The starting design is a nanobody that lays its three CDR loops and part of its framework against the DNA-binding helix-turn-helix domain of an AraC-type transcriptional regulator from Synechococcaceae. Every structure and effect described here is a model's prediction, untested by experiment.

Target: MQIIVKVREYFGLHFQESIDLSQLPALLGISQDCLDLSFMQARGISLSQALQEFRLNKLFAALTDQPRQGLGHAIEACGLSQTKGVVAQFEHAFGIEMPLFMLTCRRAADDRLFRQDHPNSDALVLPT

Starting nanobody: EVQLVESGGGLVQAGGSLRLSCVASGITFGNYFMAWYRQPPGNERDWVATIFIGIIRYADSVKGRFTVSRDNAKNTLYLQMNSLEPEDTATYYCWDPERDIWGQGTLVTVSS

This is the structural model for those sequences.
Amino acid sequence: MQIIVKVREYFGLHFQESIDLSQLPALLGISQDCLDLSFMQARGISLSQALQEFRLNKLFAALTDQPRQGLGHAIEACGLSQTKGVVAQFEHAFGIEMPLFMLTCRRAADDRLFRQDHPNSDALVLPT
Amino acid sequence: EVQLVESGGGLVQAGGSLRLSCVASGITFGNYFMAWYRQPPGNERDWVATIFIGIIRYADSVKGRFTVSRDNAKNTLYLQMNSLEPEDTATYYCWDPERDIWGQGTLVTVSS
Repeated sequence: MQIIVKVREYFGLHFQESIDLSQLPALLGISQDCLDLSFMQARGISLSQALQEFRLNKLFAALTDQPRQGLGHAIEACGLSQTKGVVAQFEHAFGIEMPLFMLTCRRAADDRLFRQDHPNSDALVLPT
Repeated sequence: EVQLVESGGGLVQAGGSLRLSCVASGITFGNYFMAWYRQPPGNERDWVATIFIGIIRYADSVKGRFTVSRDNAKNTLYLQMNSLEPEDTATYYCWDPERDIWGQGTLVTVSS
């Protein structure tokens, strides 16, 4: 869908900044109702939910890529500093407790470094 | 280019079982995060299950009845659903957040 692609591109360029979703229809040359209906039909979620999911996906990637960065720093870098309950929203979206997620990411990163230094050793066994 | 395709949905009576599949193309599964979601008619999508590296988690409403697994050689994620209830009626989606892609969904209808 061309509208969905344009919205995703806009989010990709601007997600770290404040986004006024009320201005997006004018930028795309369509009505608010058309944008909302097209997005709900294509994605099954509202535009506001789609922006929030986009930012949460970026937070996921940031934490998996740099698992030892501060959580607050990662949240701010993803445009989520003004969002209430970011941790709870993350846990709902990904189905895993934030402390366990971050610990798992850190242990996986440590296991990669351990294997690089000890190539004949057994891997770390991650807890359940 | 990159696609997720769900299958295995259908009409089943309460107490029955179904096994859903999510086949990935254009990517290779690994230890990356994958999840199952469902969207009941007229409602928002709800999380069902997550598999991330060695971690598996289930929503309380499905714990003990649903089992997630994956076959990396076939690039396939599975959801085994047992003891189905009418409230399990929904369109089921798999999700890859790294690439921000969803499948098209597969409808599961559980009749009483």

Residues are numbered sequentially along each chain, not by an antibody scheme. The nanobody's Phe33 in CDR1 and Trp95 and Pro97 in CDR3 gather around target Phe94, with Phe33 also meeting target Phe60. In CDR2, Phe52 rests on target Phe101, Thr104 and Cys105, Ile53 on Thr104 and Leu126, and Ile55 on Ile96 and Leu100. Framework Trp47 covers target Gly95.

Polar contacts complete the interface. Binder Tyr37 and Thr50 hydrogen-bond to the target backbone at Ala93 and Phe94, respectively, Arg57 forms a salt bridge with target Glu97, and Asp100 hydrogen-bonds to target Asn57. This design is the first template, meaning the best design so far, from which each candidate is made and against which it is judged.

The first candidate, Trp95→Val, scores below the template. Tryptophan lays a broad ring against target Phe94, and the much shorter valine probably cannot cover the same surface. The variant has no reliable pose, so this is an inference from the original contact.

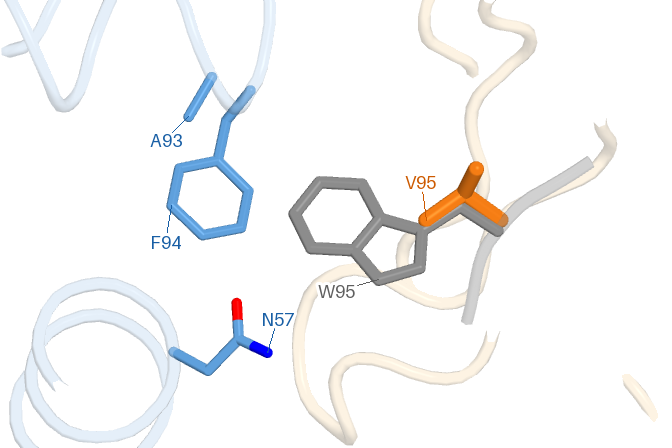
Trp95→Val overlaid on the template's pose near target Asn57, Ala93 and Phe94, with the old side chain in gray, the new one in orange and target residues in blue. The close-ups each come from a single predicted structure, whose polar contacts are dashed; only those that persist from model to model count as bonds in the text.

Phe33→Gln is predicted to impair binding severely. The original ring sits against target Phe60 and Phe94. No convincing placement emerges for the mutant, but a flexible polar amide is plausibly a poor partner for these oily aromatic surfaces.

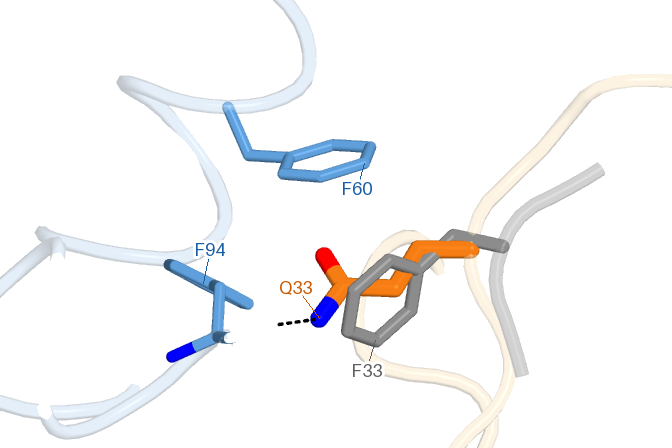
Phe33→Gln beside target Phe60 and Phe94.

With Phe52→Gln/Arg57→Ser/Trp95→Ala, predicted binding is greatly reduced. The candidate gives up the ring on target Phe101, the charge paired with Glu97 and the ring on Phe94 all at once. Its pose is uncertain, and the loss cannot be divided among the mutations.

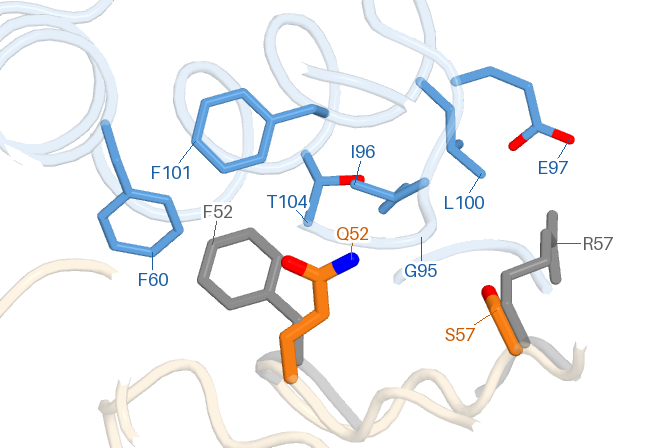
Phe52→Gln and Arg57→Ser on the template's pose, with target Phe60, Glu97, Phe101 and neighbors.

Phe33→Tyr/Phe52→Leu/Ile55→Asp scores far below the template. It adds a hydroxyl near target Phe60 and Phe94, shrinks the side chain facing Phe101, and puts a negative charge where isoleucine met Ile96 and Leu100. Burying a carboxylate is usually costly, but with combined changes and no dependable structure, aspartate is only one suspect.

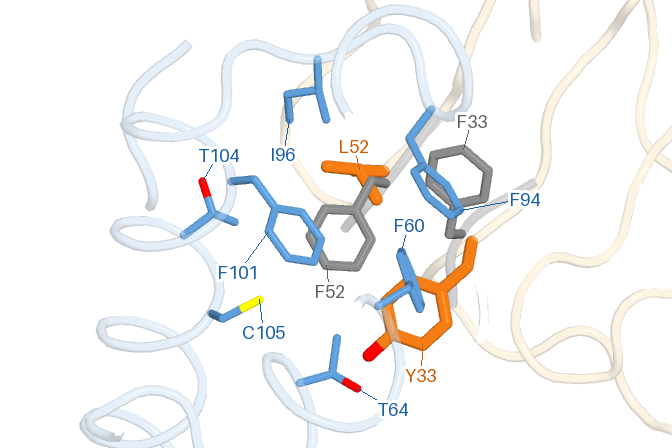
Phe52→Leu and Phe33→Tyr on the template's pose, among target residues including Phe60, Phe94 and Phe101.

Pro97→Ile is predicted to destabilize the complex. Proline touches target Phe94 while restricting the backbone of CDR3. Isoleucine is also hydrophobic, so the loss may reflect loop shape or fit, though the variant cannot be placed well enough to tell.

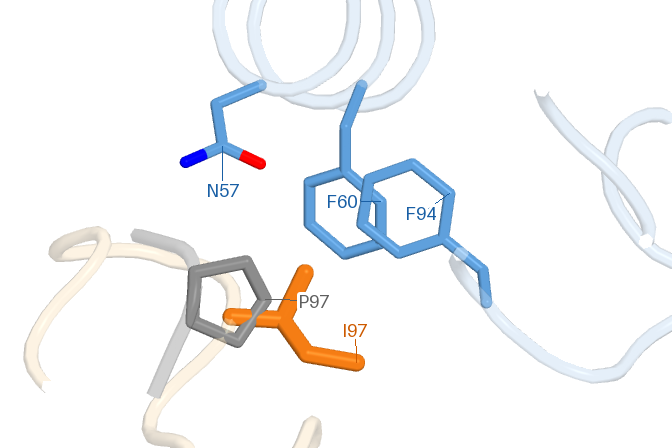
Pro97→Ile superimposed on the template's pose, near target Asn57, Phe60 and Phe94.

For Phe52→Lys, predicted binding is sharply reduced. Phenylalanine covers a largely nonpolar helical patch formed by target Phe101, Thr104 and Cys105. The mutant's position is unresolved, but lysine lacks the flat face, and this patch offers no counter-charge for its tip.

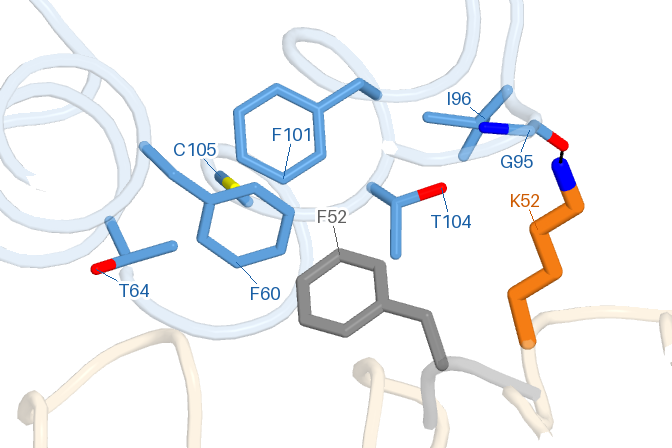
Phe52→Lys with target Phe101, Thr104, Cys105 and surrounding residues.

Arg57→His is predicted to destabilize the complex greatly. Arginine reaches target Glu97 with a long, positively charged side chain. Histidine is shorter and mostly neutral, so it probably cannot keep the salt bridge, although there is no trustworthy pose to confirm this.

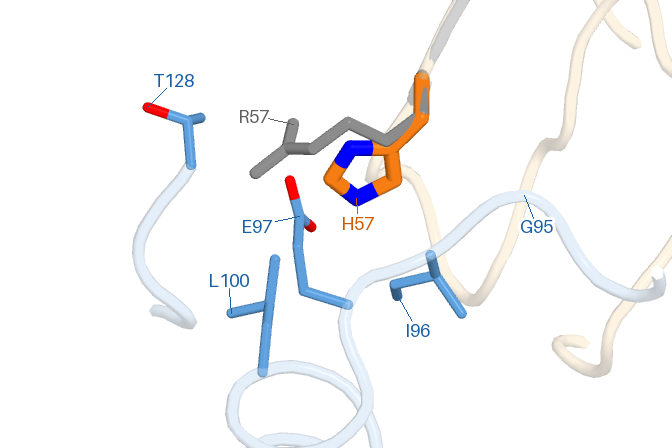
Arg57→His on the template's pose, near target Ile96, Glu97 and Leu100.

The candidate Phe33→Gly/Phe52→Leu/Pro97→Arg scores below the template. It removes a ring from target Phe60 and Phe94, trims the cover over Phe101 and brings a charge toward Phe94, leaving no clear binding mode. The contacts do not explain why such drastic changes cost less than some single mutations.

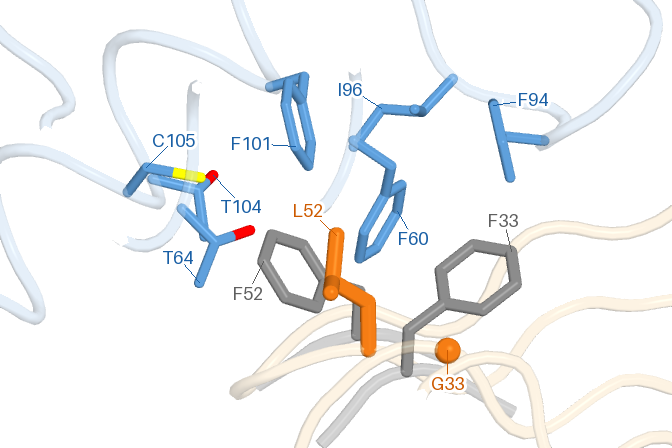
Phe52→Leu and Phe33→Gly facing target Phe60, Phe94, Phe101 and nearby residues.

Phe33→His/Phe52→Lys/Ile55→Thr is predicted to impair binding heavily. Each mutation makes a hydrophobic contact residue more polar, opposite target Phe94, Phe101 and Ile96, respectively, and the complex is left poorly defined. Lys52 alone already causes a large loss, so little can be concluded about the other two.

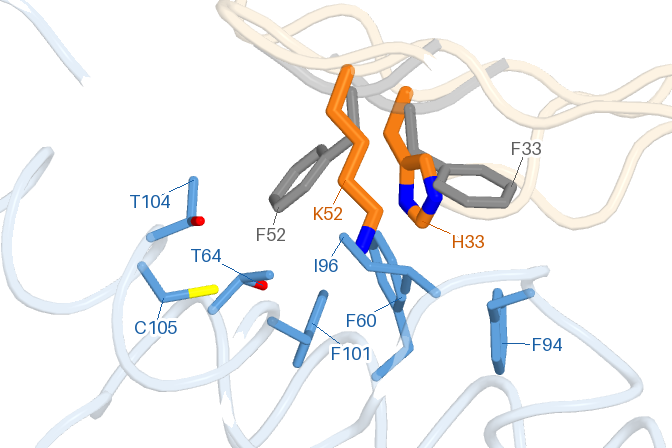
Phe52→Lys and Phe33→His overlaid on the template's pose, with target residues including Phe60, Phe94 and Phe101.

With Phe33→Ala, predicted binding is reduced. A methyl group presumably leaves a gap beside target Phe60 and Phe94, though the pose is too doubtful to show it. The penalty is smaller than for glutamine, which suggests that polarity here may cost more than empty space.

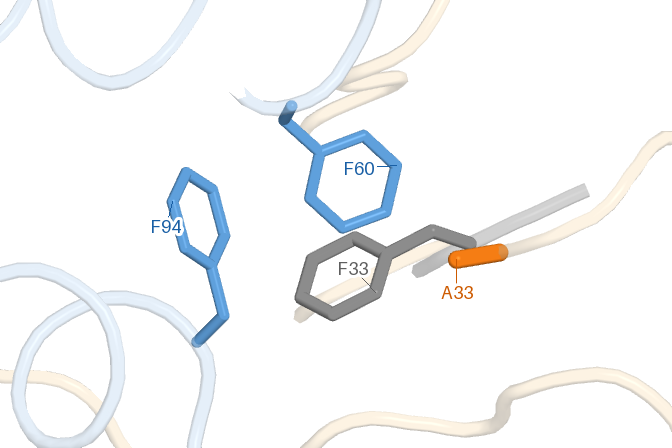
Phe33→Ala next to target Phe60 and Phe94.

Arg57→Leu scores below the template. Leucine cannot form the salt bridge to target Glu97, and the variant settles into no reliable arrangement. It loses less than histidine, perhaps because target Ile96 and Leu100 offer hydrophobic company nearby. The starting design is still the template.

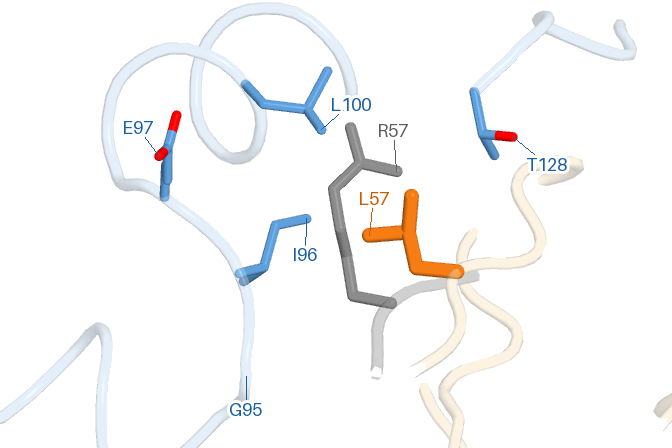
Arg57→Leu with target Gly95, Ile96, Glu97, Leu100 and Thr128.

Ile53→Tyr is predicted to improve binding. Tyrosine keeps this CDR2 position's contacts with target Thr104 and Leu126 and extends to Ala108, one helical turn beyond Thr104. Alanine's small side chain likely leaves room for a ring to lie against the helix. The mutation is carried forward in a new template.

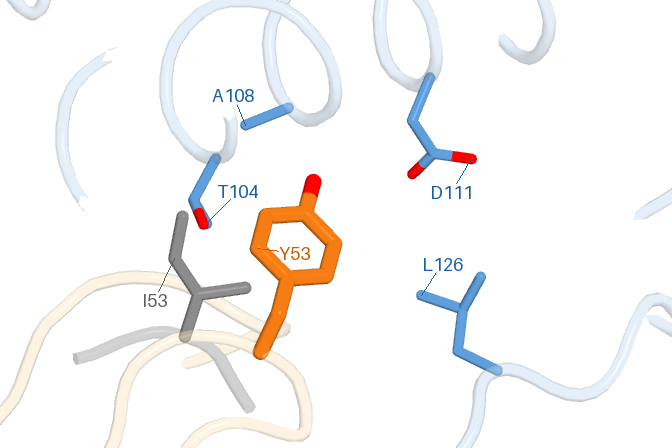
Ile53→Tyr among target Thr104, Ala108, Asp111 and Leu126.

Asp100→Glu scores above that template. In the Tyr53 design, Asp100 of CDR3 forms a salt bridge with target Arg8, whereas the longer glutamate only grazes it. Meanwhile, the nanobody's framework Arg45 gains a salt bridge to target Glu53. The local contact does not explain the gain, which may involve a small shift in how the nanobody sits. Glu100 joins Tyr53 in the template.

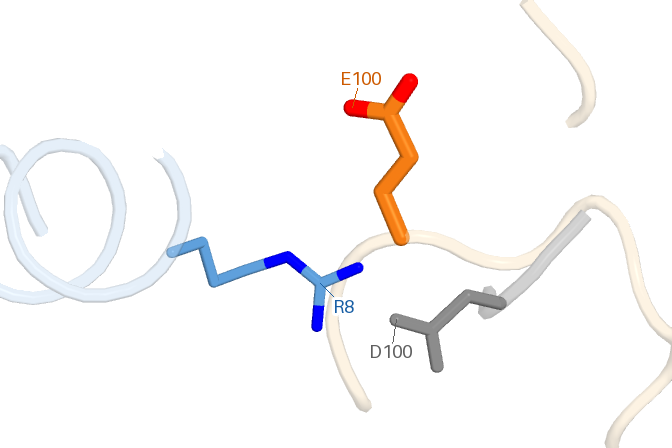
Asp100→Glu near target Arg8, with the previous binder laid onto the new pose.

Tyr32→Glu/Ile55→Val/Glu98→Lys is predicted to stabilize the complex. Binder positions 32 and 98 had no persistent target contact; now Glu32 brushes target Arg112 and Lys98 brushes Phe60. Val55 stays on target Ile96 and Leu100 but lacks the contact with Thr104 that isoleucine made in the template. Elsewhere, binder Arg45 loses its salt bridge and Phe52 loses a contact with target Ile96.

An acid near Arg112 could be electrostatically helpful, but the contacts give no clear explanation and no mutation can be credited alone. All three pass into the template.

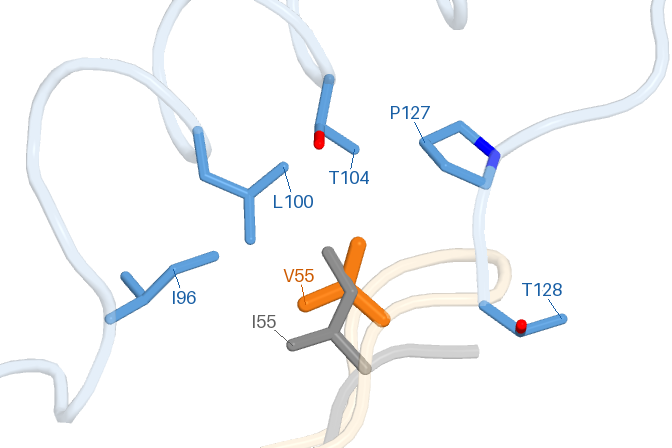
Ile55→Val with target Ile96, Leu100, Thr104, Pro127 and Thr128.

With Pro97→Leu, predicted binding is reduced. Both side chains lie against target Phe60 and Phe94, so no lost partner accounts for the result. Together with the earlier isoleucine, it suggests that proline's compact ring or its hold on the loop matters more than hydrophobic bulk. Pro97 stays.

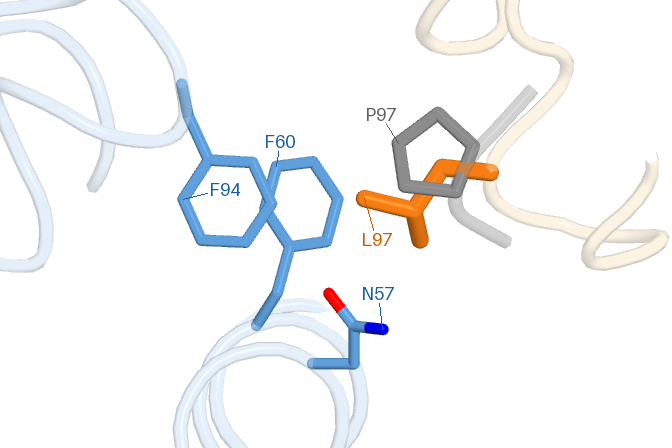
Pro97→Leu beside target Asn57, Phe60 and Phe94.

Phe52→Val is predicted to impair binding. Valine still meets target Thr104 but falls short of Phe101 and Cys105, and binder Val55 slips off target Ile96. The loss is milder than with lysine, consistent with a site that needs both nonpolar character and reach. The template keeps Phe52.

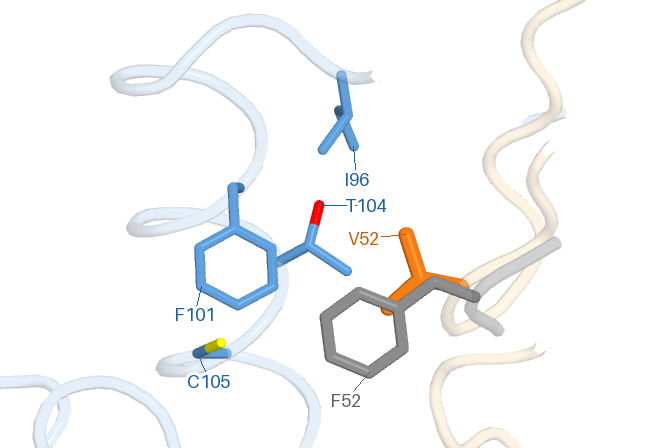
Phe52→Val facing target Ile96, Phe101, Thr104 and Cys105.

Phe33→Asn/Tyr53→Phe/Glu100→Lys scores far below the template. In that template, Phe33 touches target Phe60, Phe94 and Phe101, Tyr53 rests on Ala108 and Leu126, and Glu100 now makes a salt bridge with Arg8. The candidate has no credible pose. An amide among the aromatic rings and a positive charge facing arginine are both plausible causes, while the effect of removing the tyrosine hydroxyl cannot be separated out.

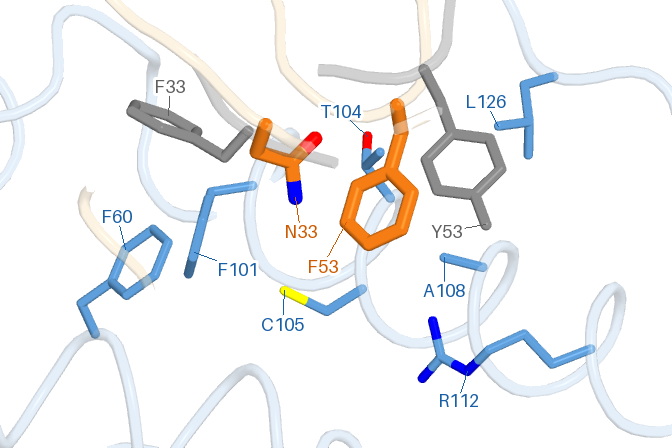
Tyr53→Phe and Phe33→Asn on the template's pose, with target Phe60, Phe101, Ala108, Leu126 and neighbors.

For Phe33→Ile/Tyr53→Leu/Gly54→Ala, predicted binding is greatly reduced. Ile33 keeps target Phe60 and Phe101 but loses Phe94. Leu53 trades target Ala108 and Leu126 for Thr104 and Arg107, and Ala54 meets Leu126, where glycine only skimmed Pro127 and Thr128. Binder Phe52 picks up target Ala108 and Lys98 settles onto Phe60, while Val55 leaves Ile96. The pattern suggests that CDR2 is seated less favorably despite its new contacts, though no single mutation can be blamed.

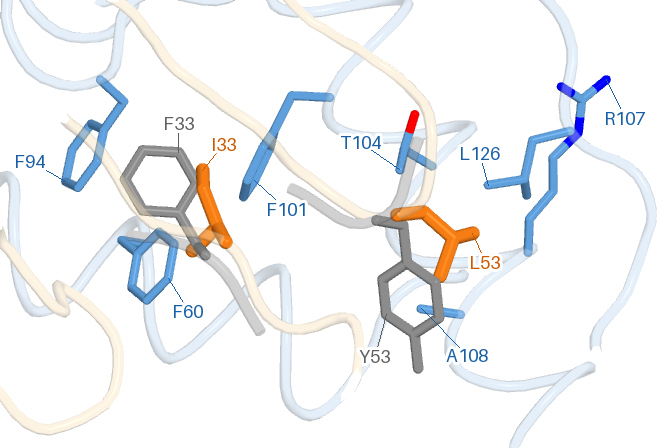
Tyr53→Leu and Phe33→Ile with target Phe60, Phe94, Phe101, Thr104, Arg107, Ala108 and Leu126.

Phe33→Leu leaves predicted binding essentially unchanged. Leucine holds target Phe60 and Phe101 and gives up Phe94, while binder Thr50 gains a contact with target Gly95. Set beside alanine and glutamine, this suggests that position 33 needs hydrophobic bulk more than aromaticity. The template retains phenylalanine.

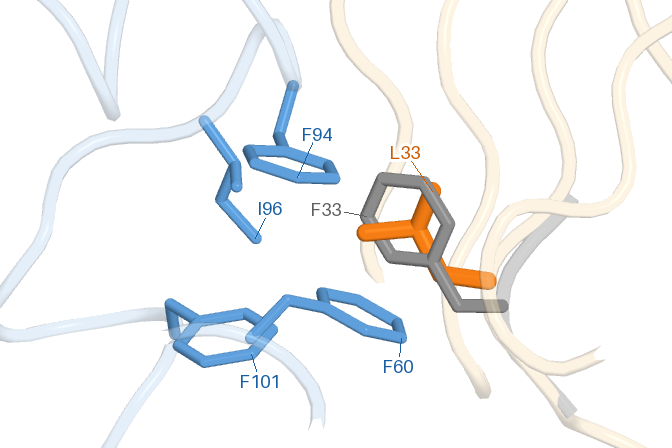
Phe33→Leu among target Phe60, Phe94, Ile96 and Phe101.

The best design overall carries Tyr32→Glu/Ile53→Tyr/Ile55→Val/Glu98→Lys/Asp100→Glu. It scores far above the starting nanobody, and its interface is predicted with confidence.

Final nanobody: EVQLVESGGGLVQAGGSLRLSCVASGITFGNEFMAWYRQPPGNERDWVATIFYGVIRYADSVKGRFTVSRDNAKNTLYLQMNSLEPEDTATYYCWDPKREIWGQGTLVTVSS

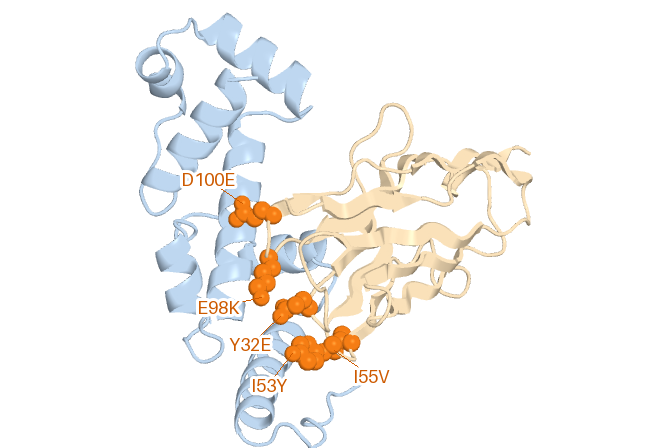
The whole final complex, with the target in pale blue, the nanobody in pale orange and side chains that differ from the start as orange spheres.

Against this target, the predictions favor a binder that covers Phe60, Phe94 and Phe101 with well-fitted hydrophobic side chains. On the nanobody, that means phenylalanine or leucine at 33, phenylalanine at 52, tryptophan at 95 and proline at 97. Tyrosine is preferred to isoleucine at 53, where it spans target Ala108 and Leu126, and valine or isoleucine at 55 suits target Ile96 and Leu100. Binder Tyr37, Trp47 and Thr50 hold the target's Ala93 to Gly95 stretch in both the starting and final models, but their importance is untested.

Around that core, the predictions favor complementary charges: arginine at 57 for target Glu97 and glutamate at 100 near target Arg8. Binder Glu32, Val55 and Lys98 are supported only as a group. The changes to avoid are small or polar side chains at 33 and 52, shrinking Trp95, exchanging Pro97 for a bulkier residue, and removing the positive charge at 57.